Fitting an antibody Fv to a mixed surface on flavodoxin

This site on a Eubacteriales flavodoxin poses a problem of mixed chemistry. Hydrophobic side chains lie along a helix and the neighboring strands, with arginines, acidic residues and polar backbone close by. A binder has to cover the greasy parts without burying charges or hydrogen-bonding groups that have no partner.

The target sequence: MSKTILVLTGSPRQGGNSDLMAEAFIQGAQSQGHRILRFDAGRKKVTGCVACKTCFSTGHPCSYQDDFEEFASCLRQADTLAIFTPLYWFSFPAQVKAAIDRMYSFFCSGTKLPVKESFMVICCELPDPSACDGAVTTYHKIADIMKWEDRGHIVVPGVGEPGDVLRTPAVDGMRRIGEAI

The starting Fv: VH: DVQLQESGPSLVKPSQTLSLTCSVTGDSIDRTYWSWIRKFPGNRLEYMGYVISDGYTYYNPSLKSRISITRDTSKNQYYLDLNSVTTEDTATYYCANANLEYWGQGTLVTVSA VL: DIVLTQSPATLSVTPGNSVSLSCRASQSVQVILHWYQQKSHESPRLLIKYASELESGIPSRFRGRGRGTRFRLSINSVETEDFGMYFCQQESSMPYTFGGGTKLEIK

Backbone model:
Amino acid sequence: MSKTILVLTGSPRQGGNSDLMAEAFIQGAQSQGHRILRFDAGRKKVTGCVACKTCFSTGHPCSYQDDFEEFASCLRQADTLAIFTPLYWFSFPAQVKAAIDRMYSFFCSGTKLPVKESFMVICCELPDPSACDGAVTTYHKIADIMKWEDRGHIVVPGVGEPGDVLRTPAVDGMRRIGEAI
Amino acid sequence: DVQLQESGPSLVKPSQTLSLTCSVTGDSIDRTYWSWIRKFPGNRLEYMGYVISDGYTYYNPSLKSRISITRDTSKNQYYLDLNSVTTEDTATYYCANANLEYWGQGTLVTVSA
Amino acid sequence: DIVLTQSPATLSVTPGNSVSLSCRASQSVQVILHWYQQKSHESPRLLIKYASELESGIPSRFRGRGRGTRFRLSINSVETEDFGMYFCQQESSMPYTFGGGTKLEIK
């Protein structure tokens, strides 16, 4: 059955390790006829939520208009949220976290998102995968409170330079996950 | 094709350090990561850890205070040191590449008084 | 740690018959699950990667399927060379872990 999959990426640059993994996943998913929506948060202008509680007061998901409008539009169409991000300072890059924070607008408005399931892939320069524990815990708590079916997470450690992930099995794994989604 | 070969002593006394070498041909160990795995009597496999291209390591928490994995890129070799061994460390030790597609032949190390 | 439970522990089969081996993960590993064969005095040999991708050089009588927490390895028309140990292994989360194995033996 065809799904609409929103791919949220956190890399600030095209061709980074998490971006390469996302591209492989997308190729796998598209080979099975799934529709892909993509939001590259690391290359967008999304500010953090300021808790003003004026969501939808202007007819838009947030009264503060920036690239979150695009992300909100994608979220309202998606069956699956797939997060592909590097680790920055033991957590998500700021722009990924800002986009996620702004989803509060849907709670405030009572708008129900069609997203039914999620997973996260995160990569880091450090060799110890426990470096990602904070981001991983945060992701799982988000999926739990949102009542998404949590398809799990994958940590790809030891990849510091753009393209390092190509020397690991992770890219093939992402393509196969896409084919199986 | 990548080939890996373990070498080292087959008998180690309790409380000593088990030291093994993996010699790699057909690929450079200064790329990606390189693993050690062991198989106990009774067919239980345990992933021990790896060393990555810049010399940093990951160790299975079950071994954390006793294990050291190092490398010598000029010899295209990497090494396992397991300190303070007991008879429970008797196993066949394997080296393997990052995706565990290529394994060495394995070397049985017996820990016995 | 992710626990992989293989069943049965031992499977006796007459050559020519087909078998199916089970691997269950304690949490989702998506499709990042691999199958190895190990015969006596040999290193593990990769058979199936990513749950279902047949490794180059492996006979087509081997077939893998599954995702998430439940996986199976099937062997159509078992040949005498197929007897030995079979392990599943997850590469989704460190530490990587292996199942306890299934011994495939002649009936």

All structures and effects described here were computed, and none was measured. Antibody residues carry HC or LC for heavy or light chain and are numbered sequentially along each chain, without an antibody numbering scheme. Residues with no prefix belong to the target.

In the starting model, LC Q30, LC V31, LC I32 and LC Y50 lay against the helix bearing G173, R176, I177 and A180, and LC E53 formed a salt bridge with R176. LC S28 and LC Q30 hydrogen-bonded to the R151 backbone, while HC Y58 and LC M94 rested on P129. Each round was built on the current lead and compared with it.

Round 1 tried HC S53N in CDR-H2, and the complex was predicted to be less stable. Both serine and asparagine only grazed R167, but the binder shifted. HC I52 gained contact with R167 and LC Y96 with P169, while HC Y58 left P129 and LC Q30 lost its hydrogen bond. The trade may have been a poor one, and the starting design stayed.

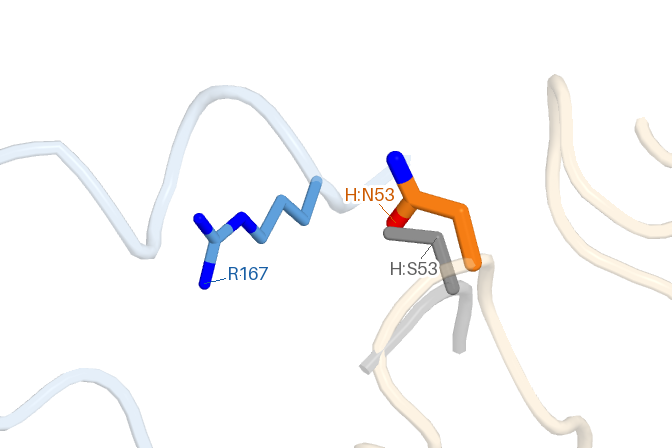
HC S53N near R167, with the old binder laid onto the new pose; in the close-ups, old side chains are gray, new ones orange and target residues blue. These views use one predicted model apiece and draw its polar contacts as dashes; the text counts only contacts that most of the models share.

Round 2 combined HC I52P with LC I32H, and the modelled binding was much weaker. No reliable pose emerged. Proline could have distorted CDR-H2, or histidine could have been too polar for the CDR-L1 position against G173 and I177. Neither was kept.

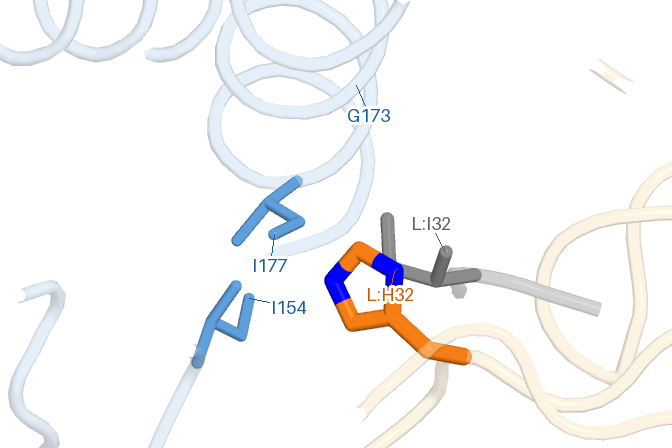
LC I32H with target I154, G173 and I177.

In round 3, HC R31W in CDR-H1 was predicted to be highly detrimental to binding. The arginine had sat near R167, so removing it might have relieved repulsion, yet the tryptophan variant could not be placed with confidence. The contacts did not explain why, and it was dropped.

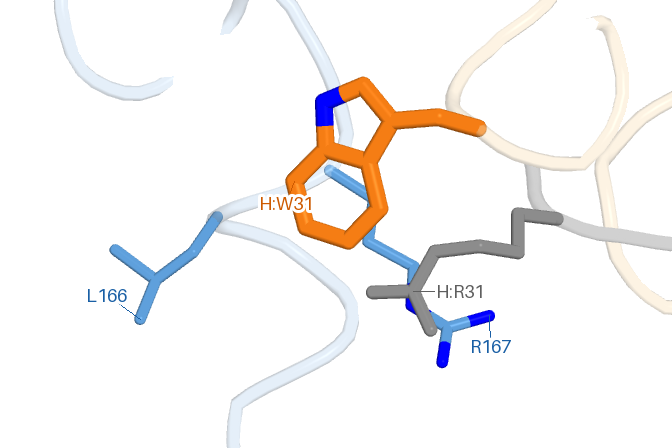
HC R31W with target L166 and R167.

With LC I32L in round 4, the computed complex became more stable. Leucine covered G173 and I177 just as isoleucine had, so perhaps moving the side-chain branch outward fitted the helix a little differently. Elsewhere, HC I52 reached R167, HC Y58 left P129 and LC R67 moved away from the similarly charged K3. This became the current lead.

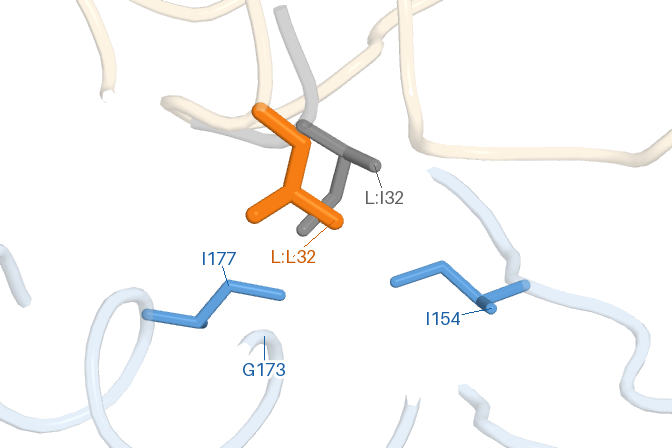
LC I32L with target I154, G173 and I177.

Round 5 paired HC T32H with LC S93N, which together strengthened predicted binding. HC position 32 made no lasting target contact either way. In CDR-L3, the serine had only brushed V155, whereas asparagine hydrogen-bonded to the backbone of H153 and V155. An amide can both donate and accept, which suits an exposed strand and makes it the likelier contributor, though it was not tested alone. Both were carried forward.

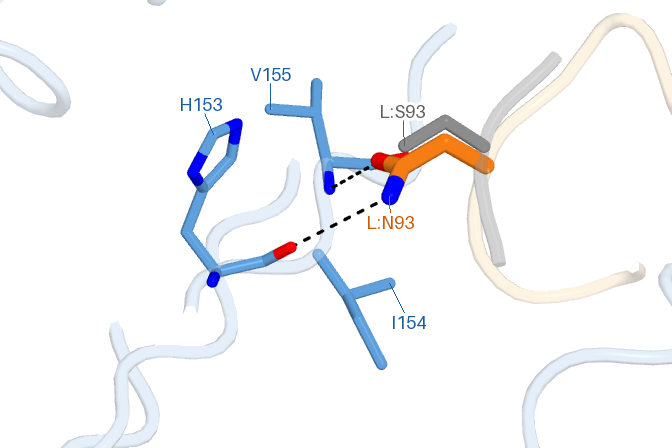
LC S93N with target H153, I154 and V155.

Round 6 introduced LC S28N and LC N93Y, a pair predicted to harm binding badly. LC N28 kept the bond to the R151 backbone and added contact with G152. LC Y93 leaned on V155 but lost the asparagine's backbone hydrogen bonds, which was probably the larger cost. The current lead stood.

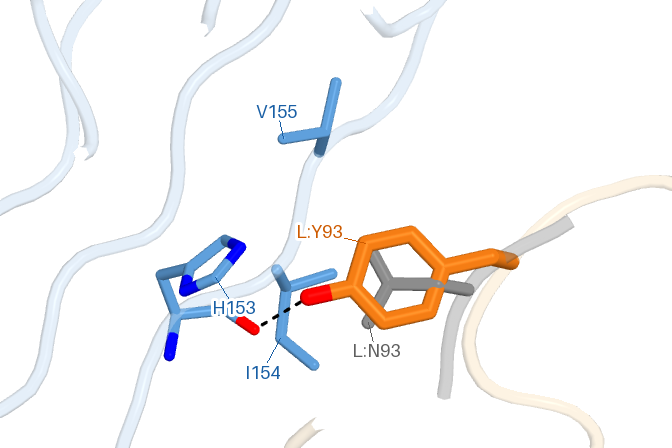
LC N93Y with target H153, I154 and V155.

Round 7 made HC I52L, LC L32I and LC Y50I, and the complex was expected to be far less stable. The old residues had touched R167, G173 with I177, and R176, respectively. All the replacements were hydrophobic, so shape may have mattered, but with no dependable pose the cause stayed unclear. None was retained.

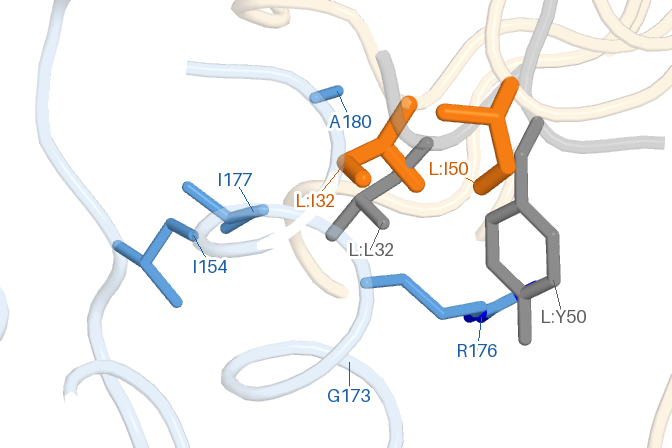
LC L32I and LC Y50I with target I154, G173, R176, I177 and A180.

In round 8, HC S53D, LC L32I and LC Y96F left predicted binding about unchanged. The aspartate formed a salt bridge with R167, the isoleucine still covered G173 and I177, and the phenylalanine lost the tyrosine's contact with P169. Gains and losses may have cancelled. Isoleucine was tolerated here, suggesting that it did not explain round 7 by itself. The current lead was kept.

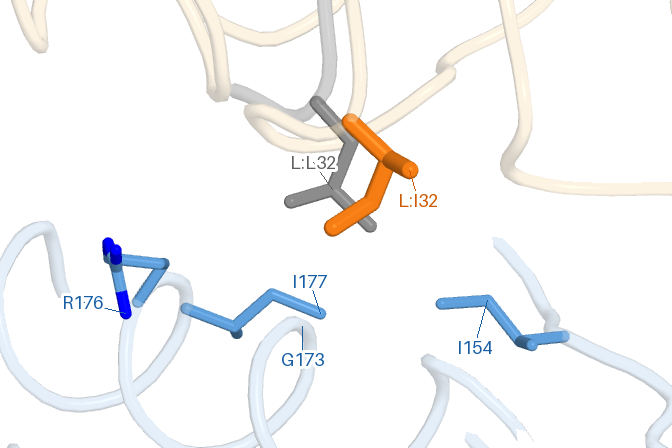
LC L32I with target I154, G173, R176 and I177.

Round 9 brought HC Y33N, HC Y50F and HC Y56R, and the set was predicted to benefit binding. HC N33 only skimmed the region around P169, where the tyrosine had packed, and HC F50 gave up both P169 and a hydrogen bond to the R167 backbone. HC R56 preserved a bond to the G158 backbone and added a salt bridge with D164, despite the nearby R167. HC Y58 also bonded to G158. These polar gains plausibly outweighed the losses, and all three substitutions were kept.

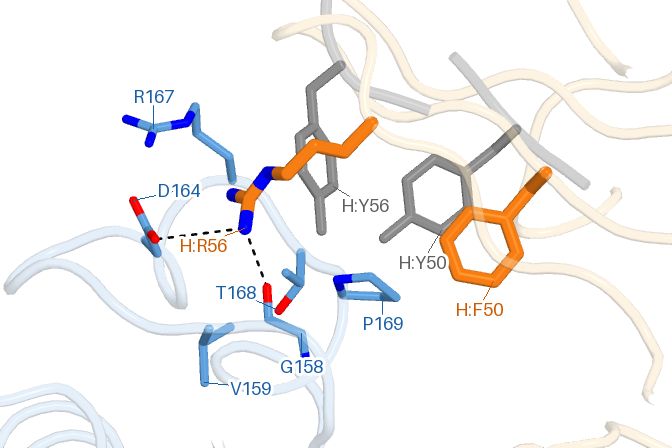
HC Y56R and HC Y50F with target G158, V159, D164, R167, T168 and P169.

With HC S53W, LC Q27S and LC Q30F in round 10, the modelled complex gained stability. HC W53 lay across D164, R167 and T168, where serine had hardly reached, and LC S27 gave up only a faint contact with H153. LC Q30 had rested on I177, but the phenylalanine extended over F119, R151, G152, H153 and I154 as well.

The pose shifted too: HC R56 traded its D164 salt bridge for the E125 backbone and P127, and HC Y58 returned to P129. Surface buried by the two new rings seemed the best explanation, although their shares could not be separated. This became the current lead.

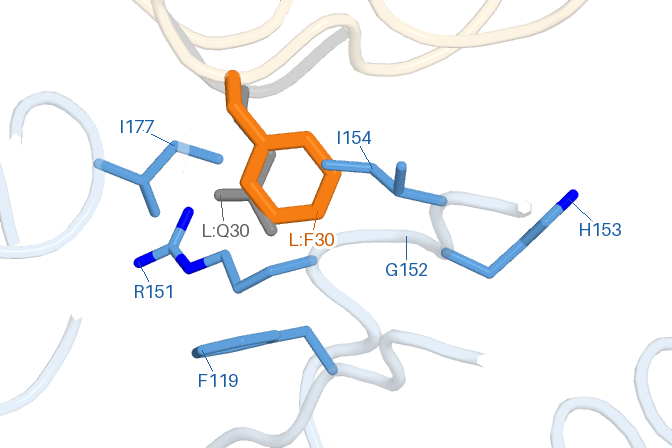
LC Q30F with target F119, R151, G152, H153, I154 and I177.

Round 11 tested LC L32N with LC Y50T, and predicted binding fell sharply. The leucine had covered G173 and I177, and the CDR-L2 tyrosine had spanned D172, G173 and R176. Glycine leaves a flat spot on a helix, which these more polar replacements probably covered poorly. No credible pose was found, and both were discarded.

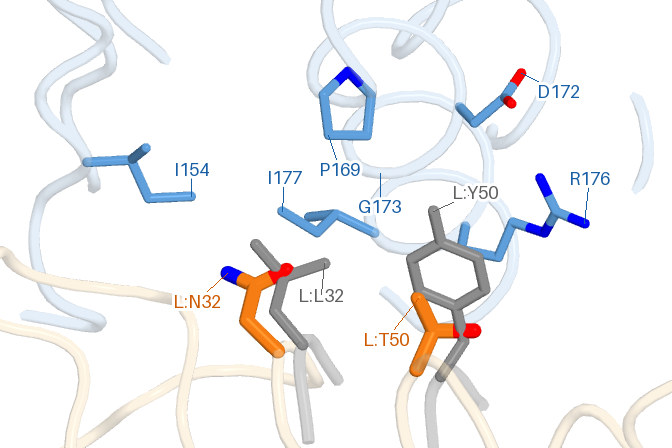
LC Y50T and LC L32N near target I154, P169, D172, G173, R176 and I177, with the variant laid onto the earlier design's pose.

In round 12, LC Y50L and LC N93T were computed to be strongly detrimental. Leucine kept the tyrosine's partners, and its backbone hydrogen-bonded to R176. Threonine, however, lost the bonds to H153 and V155 and had no stable contact left. As in round 6, this pointed toward the asparagine, though LC E53 also approached the similarly charged D172. The current lead remained.

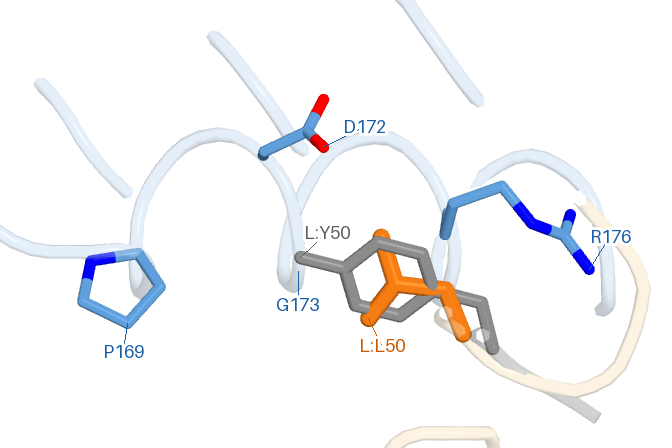
LC Y50L with target P169, D172, G173 and R176.

Given LC Y50R and LC S92N in round 13, the complex was predicted to be much less stable. The serine had only just reached I154 and V155, while the arginine put a positive charge where tyrosine had met R176. Repulsion or crowding was possible, but the pose was too uncertain to tell, and neither was adopted.

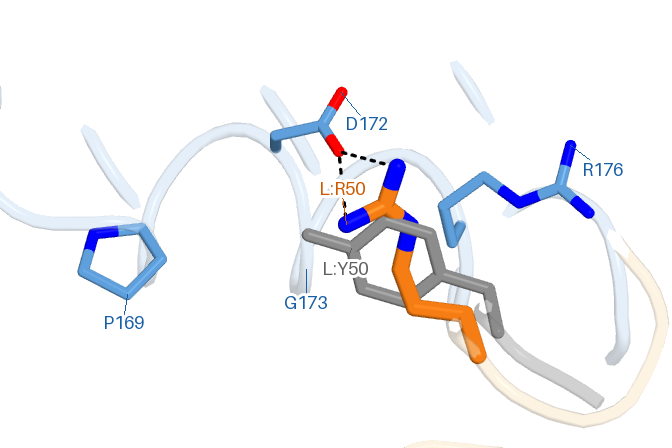
LC Y50R with target P169, D172, G173 and R176.

Round 14 combined the reversion LC F30Q with LC E53T, greatly weakening modelled binding. Glutamine retained only I177 from the phenylalanine's broad footprint, and threonine reduced the R176 salt bridge to a hydrogen bond. Either loss could have mattered, and new contacts from LC M94 to P129 and P157 apparently did not compensate. The pair was dropped.

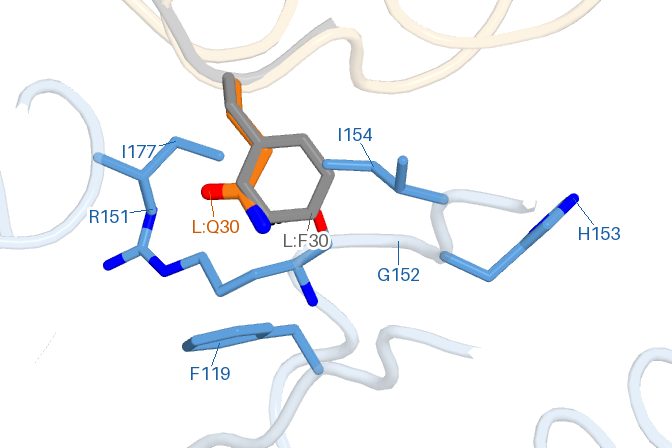
LC F30Q with target F119, R151, G152, H153, I154 and I177.

In round 15, LC S92W was predicted to be very damaging to binding. Unlike serine, tryptophan lay against G152, H153 and I154 and hydrogen-bonded to the H153 backbone. However, LC F30 lost F119 and G152, and LC S28 lost its bond to R151. The two rings seemingly competed for one patch, so the added contacts came at the expense of existing ones. It was not kept.

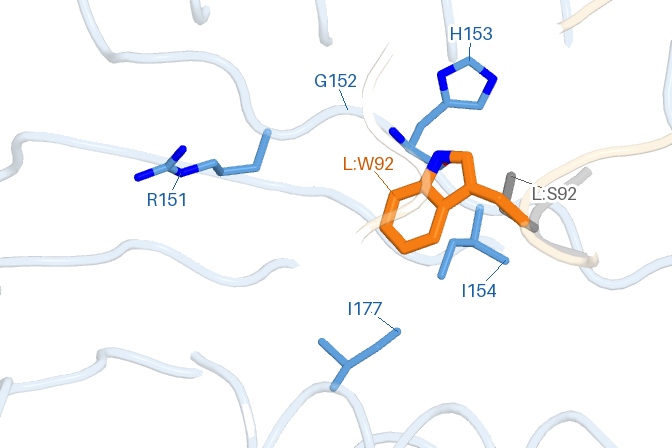
LC S92W with target R151, G152, H153, I154 and I177.

The best design overall came from round 10, with a confidently modelled interface and far better predicted binding than the start. It carried HC T32H, HC Y33N, HC Y50F, HC S53W and HC Y56R, together with LC Q27S, LC Q30F, LC I32L and LC S93N.

Its sequence: VH: DVQLQESGPSLVKPSQTLSLTCSVTGDSIDRHNWSWIRKFPGNRLEYMGFVIWDGRTYYNPSLKSRISITRDTSKNQYYLDLNSVTTEDTATYYCANANLEYWGQGTLVTVSA VL: DIVLTQSPATLSVTPGNSVSLSCRASSSVFVLLHWYQQKSHESPRLLIKYASELESGIPSRFRGRGRGTRFRLSINSVETEDFGMYFCQQESNMPYTFGGGTKLEIK

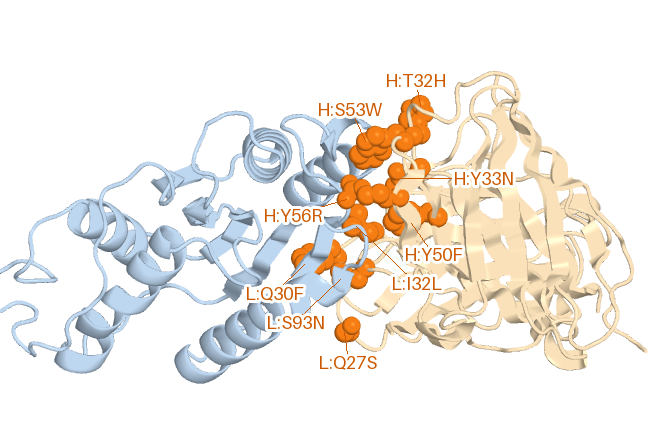
The whole final complex, with the target pale blue, the binder pale orange and side chains that differ from the start as orange spheres.

For this target, the predictions favor an aromatic ring at LC 30 between the strands and I177, with aliphatic residues at LC 31 and LC 32 along the helix, preferably leucine at the latter. They favor tyrosine at LC 50 over G173, glutamate at LC 53 facing R176, and asparagine at LC 93 to pair with the H153 and V155 backbone. On the other chain, they favor tryptophan at HC 53 across R167 and arginine at HC 56 reaching the E125 and G158 backbone. Most of these preferences came from combined substitutions, so they remain inferences.

The predictions argue against polar residues at LC 32, bulk at LC 92 beside the phenylalanine, tryptophan at HC 31, and giving up the amide at LC 93. Every variant that replaced LC Y50 also fared badly, though each carried another change.